Researcher: The target is a Streptomyces transferase, possibly just one domain of it, and the design is a 69-residue minibinder.

Target sequence: MTTLAPQPAPRHTDEYAATPPRADCVADSAGGLTFDITGSARAGAAYLVLRRRGSEDEVCLPLTPAADGRLRAVLPSGVELPEGRWNAYAQPADGAPQRMVPGVNDLRSLVDRVPDAAAGHVAVRIPYATRHGNLTVRSWLRAPHAEAGELYV

Starting design: MKNIKRGLLFEYEDNLYIILIDKDGKKYPAQIDPSSSGFVPIPLEEIEKIIEKAKKEGDLNLIPVIVRR

This is the structural model for those sequences.
């Protein structure tokens, strides 16, 4: 076996040398996110950690069991996530956090609904793949204007 | 209203782009712009140039997006 990248262990078809933690995400129109996590490396993870680029800021979301062996984390719309780019990690109770990769994004609720204008600015949190293929969440506020509805097809 | 079935989301040079795709396969590219009210339509030719540049640089990572009922 020959590789150009560092290999911490011999290349082998081991289950624990496995796929990185992968999140399928659901985003709603109020800024809430749900993450459903798979991949063999998610085993033993206790938290999903969002870490803001360029700072020490973290948001830790507890993982709970979900259907078919997945783990679930929820970022409620009421939890503050300052504007920025937030890198996602699966954090085991014992061990180093593992950088997550993105799965499928479900944006149906974001596309279908105009956010509540009475609450002022609307938080928008969108999971995406970085140029390195890793899961990051972009967070920002947008003004609650009627033109937002014209962009939904 | 168009019957959008799916989309593709990607980042390039710190901008987020989404390509919404209707039931007939027609594409509606947009930039997701934090300074505006949401999705800003962009010309198909422009998104094609961006995708070409991202592919050439090895920086294209597309995420499937579900946008149906």
């Amino acid at each position: 076996m020959t590789t150009l990248a560092p290999q911490p262990a011999p290349r082998h078809t081991d289950e624990y040398a496995a796929t990185p933690p992968r999140a399928d995400c659901v985003a709603d129109s109020a800024g809430g996110l749900t993450f459903d996590i798979t991949g063999s490396a998610r085993a033993g993870a206790a938290y999903l950690v969002l870490r803001r680029r360029g700072s020490e800021d973290e948001v830790c979301l507890p993982l709970t069991p979900a259907a078919d062996g997945r783990l679930r984390a929820v970022l409620p719309s009421g939890v503050e996530l300052p504007e920025g780019r937030w890198n996602a990690y699966a954090q085991p109770a014992d061990g180093a956090p593992q950088r997550m990769v993105p799965g499928v994004n479900d944006l149906r609720s974001l596309v279908d609904r105009v956010p509540d204008a009475a609450a002022g600015h609307v938080a928008v949190r969108i999971p995406y793949a970085t140029r390195h293929g890793n899961l990051t969440v972009r967070s920002w506020l947008r003004a609650p204007h009627a033109e937002a509805g014209e962009l939904y097809v | 209203m168009k019957n959008i079935k799916r989309g593709l989301l990607f980042e390039y040079e710190d901008n987020l782009y989404i390509i919404l795709i209707d039931k007939d396969g027609k594409k509606y590219p947009a930039q997701i712009d934090p300074s505006s009210s949401g999705f800003v339509p962009i010309p198909l030719e422009e998104i094609e140039k961006i995708i070409e540049k991202a592919k050439k640089e090895g920086d294209l990572n597309l995420i499937p997006v579900i946008v149906r009922r």

How does the binder sit?

Modeller: All structures and binding effects here are computed predictions, not experimental measurements. The binder's fifth strand pairs with the target's backbone, P64 with target N105 and I66 with target N105, L107 and R108. Binder L9, L16, I32 and P34 cover a patch formed by target I126, Y128, R138 and W140. Binder E11 and D14 form salt bridges with target R85, while binder N61 hydrogen-bonds to the backbone of target T130 and R131.

Researcher: Does L9A send binding up, down, or leave it flat?

Modeller: Sharply down, in the prediction. Leucine on the binder's first strand rests against target Y128, and with alanine no reliable complex emerges. A lone methyl probably cannot cover that ring, and may leave the binder's own core underpacked too.

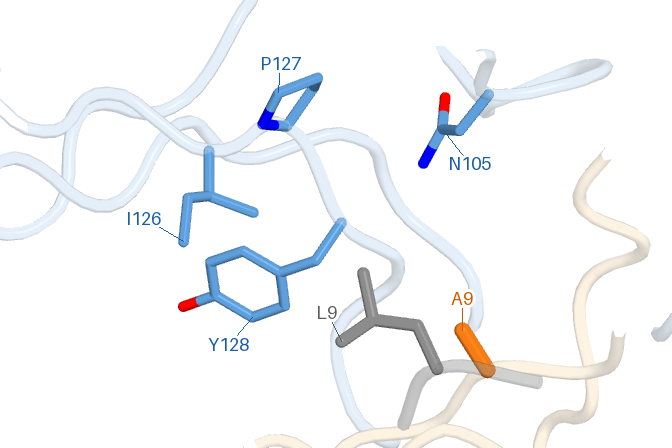
L9A beside target N105, I126, P127 and Y128, with the old side chain gray, the new one orange and target residues blue. These views use one predicted model apiece and draw its polar contacts as dashes; a bond that most other predictions lack is treated as absent in the text.

Researcher: Would you anticipate weaker binding with L16E and V67I?

Modeller: Yes, much weaker binding is anticipated. Binder L16, on the second strand, lies against target Y128, R138 and W140, while loop residue V67 only grazes target R108 and V111. The variant has no dependable placement. Burying a carboxylate among aromatic rings is plausibly costly, even near an arginine, but this pair cannot separate the substitutions.

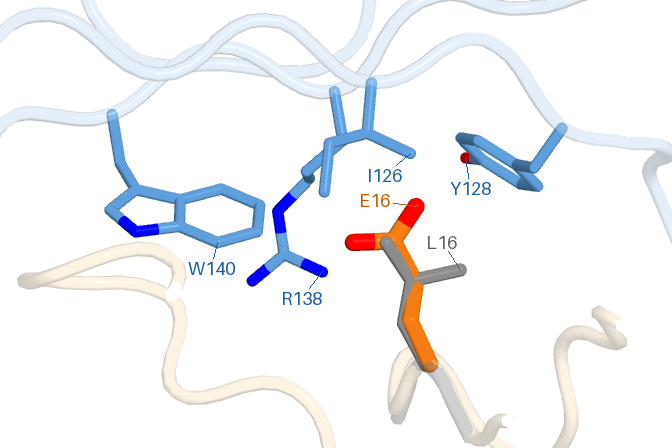
L16E with target I126, Y128, R138 and W140, the variant overlaid on the earlier design's pose.

Researcher: Is the variant with I18F and I32N a worse binder than the parent sequence?

Modeller: Yes, it is predicted to be far worse. Binder I18, on the second strand, just brushes target L107, and I32, on the third, sits against target I126 and W140. One substitution adds bulk and the other puts a polar amide on a hydrophobic surface. Either might explain why the binding arrangement becomes uncertain.

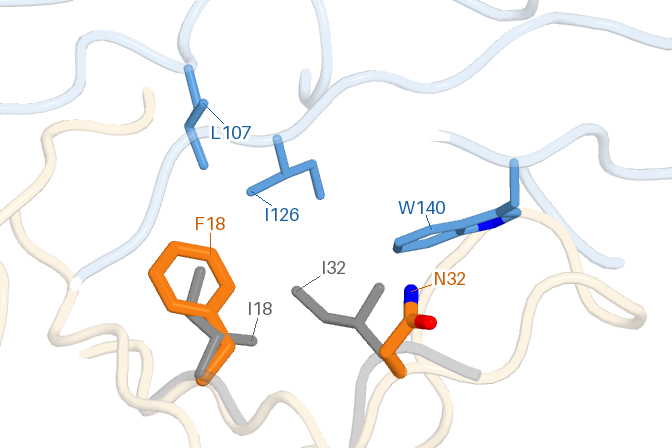
I32N and I18F with target L107, I126 and W140, the variant overlaid on the earlier design's pose.

Researcher: Would it bind better or worse after L16A?

Modeller: Much worse, according to the model, again without a trustworthy pose. Alanine adds no charge, so simply removing the leucine bulk that meets target Y128, R138 and W140 appears sufficient. That loss could also account for the L16E result.

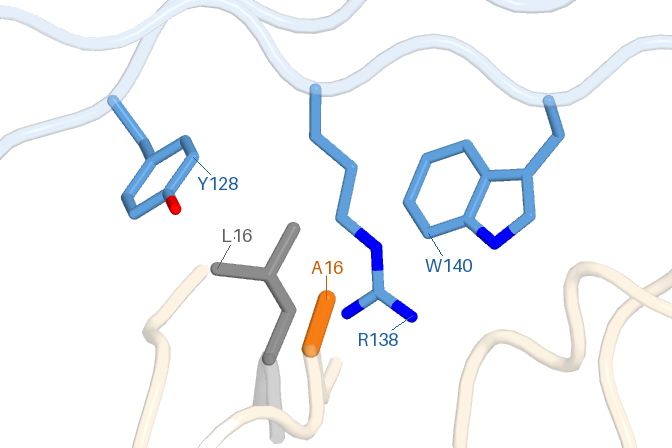
L16A beside target Y128, R138 and W140.

Researcher: Should I prioritize I18F on its own?

Modeller: No, predicted binding falls. Phenylalanine reaches target L107 and V111 more fully than isoleucine, and binder E11 gains a hydrogen bond to target Y128. However, binder D14, N61 and P64 stop packing against target R85, G133 and V104, respectively, so the ring may nudge the interface out of place. The drop is milder than with I32N included, suggesting that I32N did additional harm.

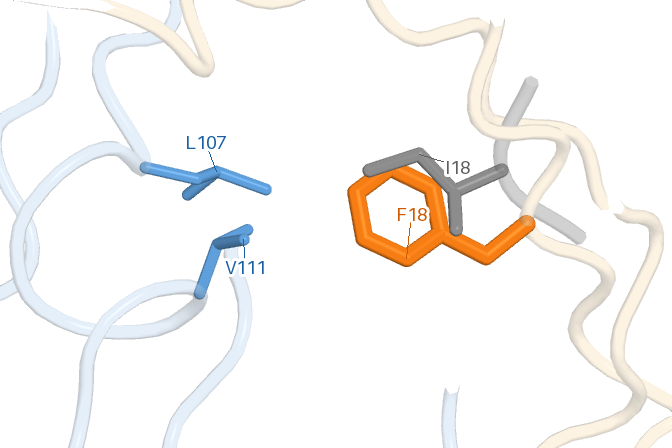
I18F beside target L107 and V111.

Researcher: Would you classify L20Y with D59V as affinity-enhancing, affinity-reducing, or neutral?

Modeller: Affinity-enhancing, as modelled, and this becomes the parent sequence. On the binder's second strand, leucine hardly reaches target V153, whereas tyrosine settles against target Y152. In the binder's loop, valine keeps the aspartate's contact with target R131, so that contact seems not to need a negative charge. Neither substitution can take the credit alone.

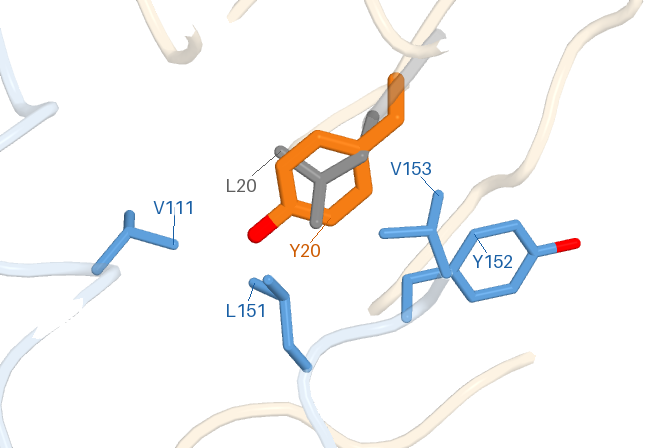
L20Y beside target V111, L151, Y152 and V153.

Researcher: Up, down, or flat for V65T?

Modeller: Up, by prediction, so it is carried forward. This position lies in the binder's pairing strand. Threonine keeps valine's contact with target L107 and adds target N105, while contact with target V104 passes from binder P64 to I63. It retains the branched shape that suits a strand, and its hydroxyl may be more comfortable beside the polar asparagine.

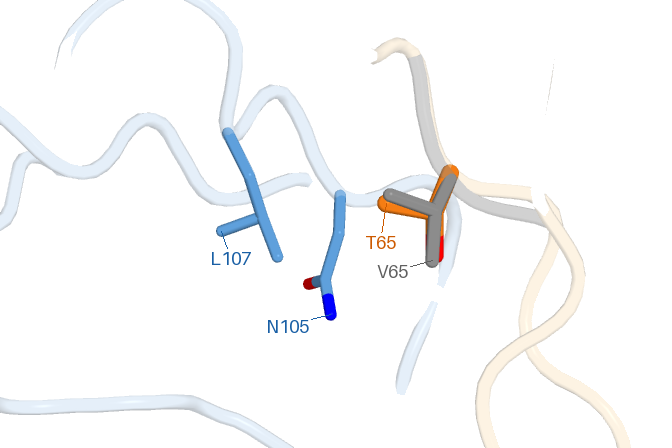
V65T beside target N105 and L107.

Researcher: Would you anticipate D14E with N61S binding less well than the parent sequence?

Modeller: Yes, weaker binding is expected. Both sit in binder loops. Glutamate adds a salt bridge to target R85 and backbone hydrogen bonds involving target R85 and R138. Serine keeps asparagine's bond to the backbone of target T130, but loses the bond to target R131 and the contact with G133. Its shorter reach may outweigh the glutamate's gains, though the pair leaves that unproven.

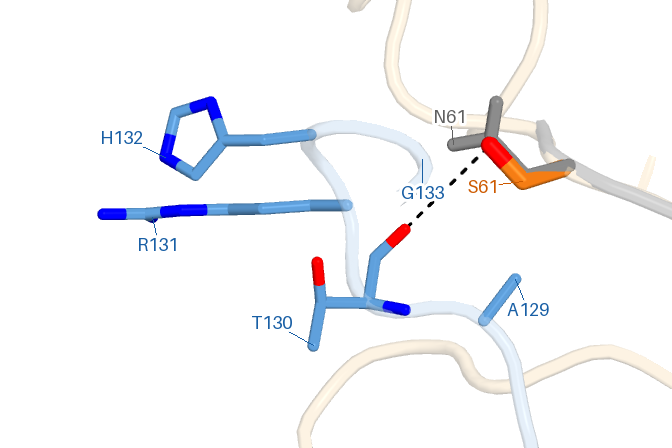
N61S beside target A129, T130, R131, H132 and G133.

Researcher: Is the L16I and Y20H variant worse at binding than the parent sequence?

Modeller: Yes, the prediction is worse. Isoleucine keeps leucine's contacts with target Y128 and R138 and adds I126 and W140. Binder Y20 only skims target V111 and L151 in this parent, whereas histidine packs against and hydrogen-bonds to target Y152. Binder P64 and V67 also pick up target V104 and V111. These added contacts do not explain the decline, and either substitution could be responsible.

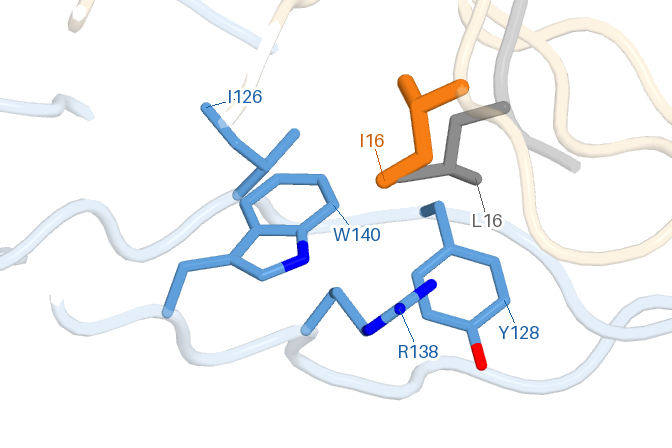
L16I beside target I126, Y128, R138 and W140.

Researcher: Would it bind better or worse after A30H and I63V?

Modeller: Better, the model suggests, and both join the parent sequence. On the binder's third strand, histidine lightly touches target E150, where alanine had no lasting contact. On the fifth, valine keeps isoleucine's contacts with target P102, N105 and A129 but gives up V104 and Y128. Binder S37 also loses its backbone hydrogen bond to target R142. A smaller side chain might let the strand seat more easily, but the contacts offer no clear explanation and neither substitution is isolated.

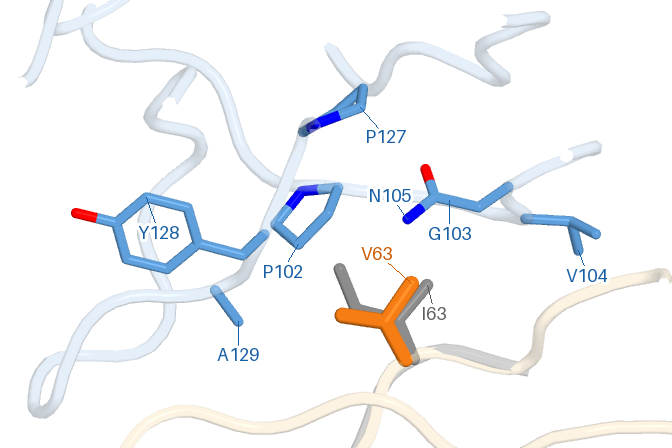
I63V beside target P102, G103, V104, N105, P127, Y128 and A129.

Researcher: Should I prioritize K2M with R68I?

Modeller: There is no particular reason to, as computed binding is about the same. Near the binder's N-terminus, methionine loses lysine's faint contact with target Y152 and V153. Near its C-terminus, isoleucine grazes target R108 just as arginine does. Neither removing that like charge nor a new hydrogen bond from binder S37 to target E150 brings a net benefit, so the parent stays.

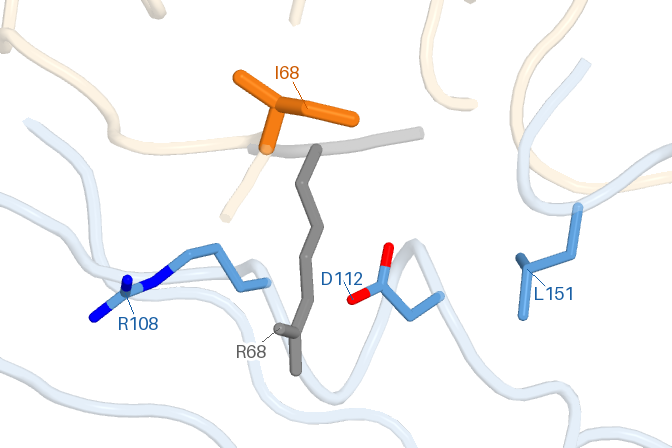
R68I beside target R108, D112 and L151.

Researcher: How would you classify K2R's effect on affinity?

Modeller: Neutral, in the model. Arginine lies against target Y152, which lysine only brushes. Arginine often pairs well with aromatic rings, but a contact from a presumably mobile chain end may be worth little.

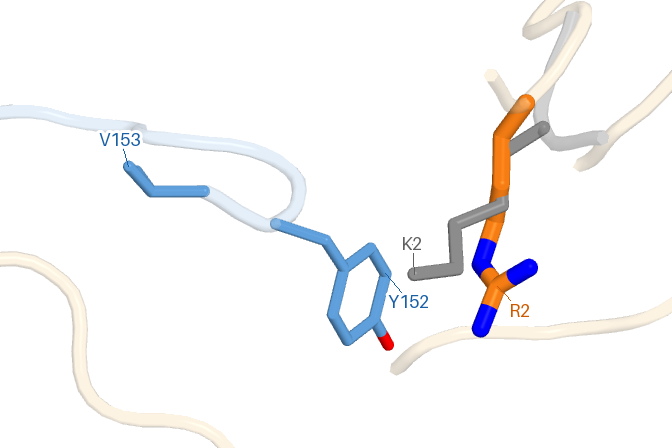
K2R beside target Y152 and V153.

Researcher: Up, down, or flat for Y20M?

Modeller: Predicted binding is flat. Binder Y20 now rests on target L151, while methionine makes only glancing contact with target V111. The ring therefore seems dispensable here, which cautions against crediting it for the earlier gain alongside D59V. The parent keeps tyrosine.

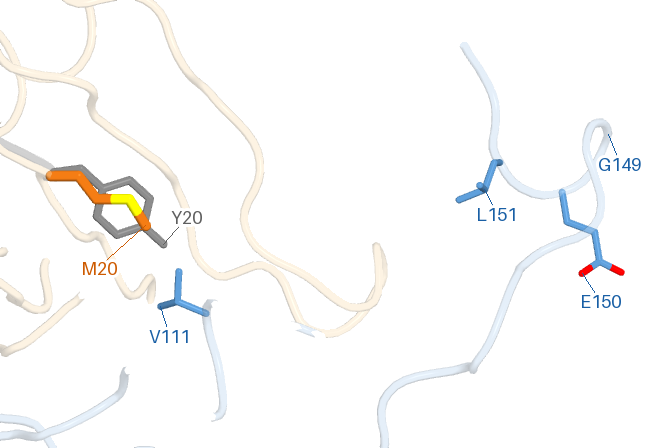
Y20M beside target V111, G149, E150 and L151.

Researcher: Would you anticipate weaker binding from S36R with P41N?

Modeller: No, comparable binding is anticipated. In a binder loop, serine's slight contact with target A146 gives way to arginine's slight contact with target R142, with no salt bridge to nearby target glutamates. Position 41, on the binder's fourth strand, makes no sustained contact either way. Both appear peripheral.

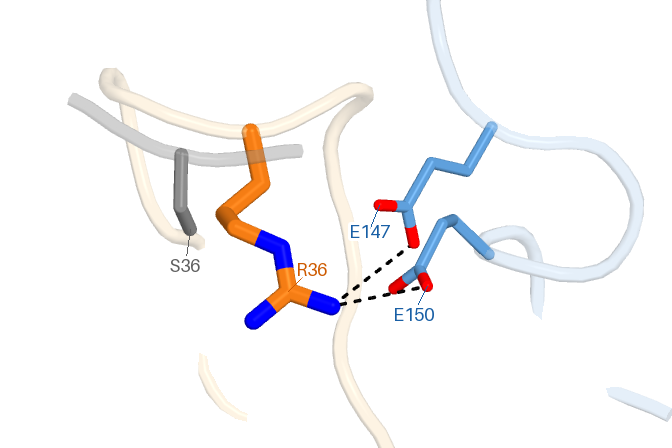
S36R beside target E147 and E150.

Researcher: Is the M1K and R69G variant a worse binder than the parent sequence?

Modeller: No, it is predicted to be roughly equivalent. These are the binder's two ends. Neither methionine nor lysine holds the target steadily in this background, and glycine removes the hydrogen bond from binder R69 to target Y152. That bond is probably exposed and easily replaced by water.

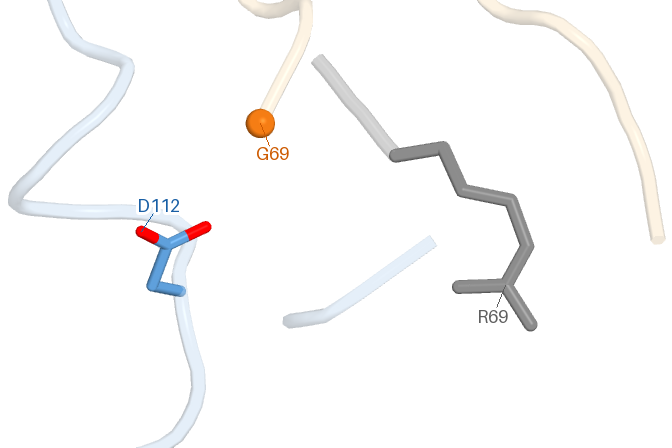
R69G near target D112, with the old binder overlaid on the new pose.

Researcher: Would it bind better or worse after P34Y and I66L?

Modeller: Neither, the modelled binding is similar. In a binder loop, tyrosine keeps proline's contact with target W140 and adds packing and a hydrogen bond with target R138. In the pairing strand, leucine loses target V104 but retains D106, R108 and the backbone bonds to target N105, L107 and R108. The effects may cancel, or both may be small. Neither substitution is kept.

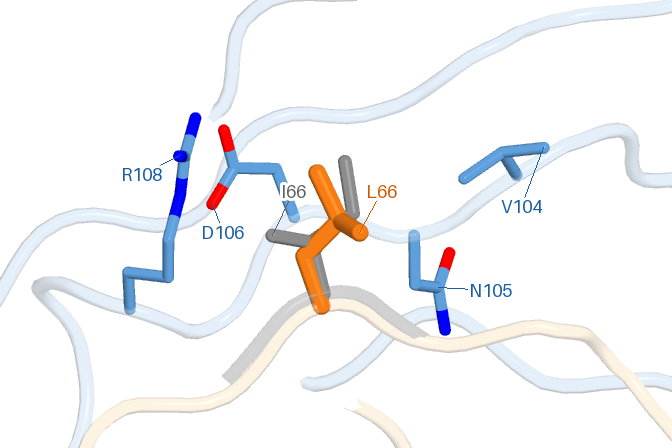
I66L beside target V104, N105, D106 and R108.

Researcher: Which design comes out best overall?

Modeller: The one carrying L20Y, A30H, D59V, I63V and V65T. It is predicted to bind far better than the starting design, with a confidently modelled interface.

Final design: MKNIKRGLLFEYEDNLYIIYIDKDGKKYPHQIDPSSSGFVPIPLEEIEKIIEKAKKEGVLNLVPTIVRR

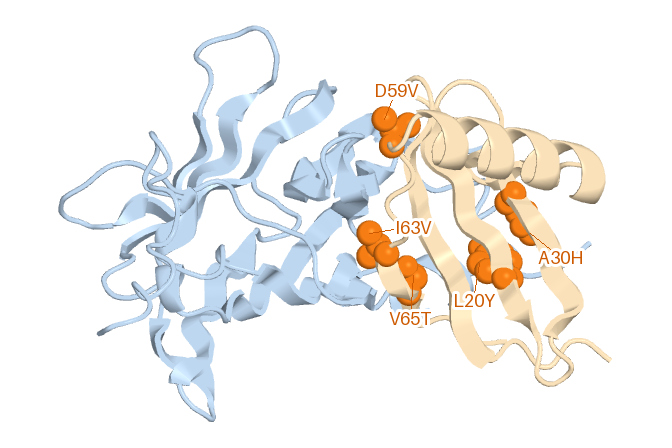
The whole final complex, with the target pale blue, the binder pale orange and side chains that differ from the start as orange spheres.

Researcher: What does this target want from a binder?

Modeller: The predictions favor substantial hydrophobic side chains over target I126, Y128, R138 and W140, with leucine at binder positions 9 and 16 and, on less direct evidence, isoleucine at 32. They also favor a strand whose backbone at binder 64 and 66 pairs with target N105, L107 and R108, with threonine at 65 against target N105 and L107.

Asparagine at binder 61 looks worth keeping for its reach to the backbone of target T130 and R131. Valines at binder 59 and 63 accompany predicted gains, though only in paired substitutions. Binder position 20 accepts tyrosine or methionine, and the chain ends tolerate varied chemistry.

The predictions argue against alanine at binder 9 or 16, phenylalanine at 18 and, more tentatively, charged or polar residues at 16 or 32. Extra contacts alone are a poor guide, since several variants gain them while predicted binding stays level or falls.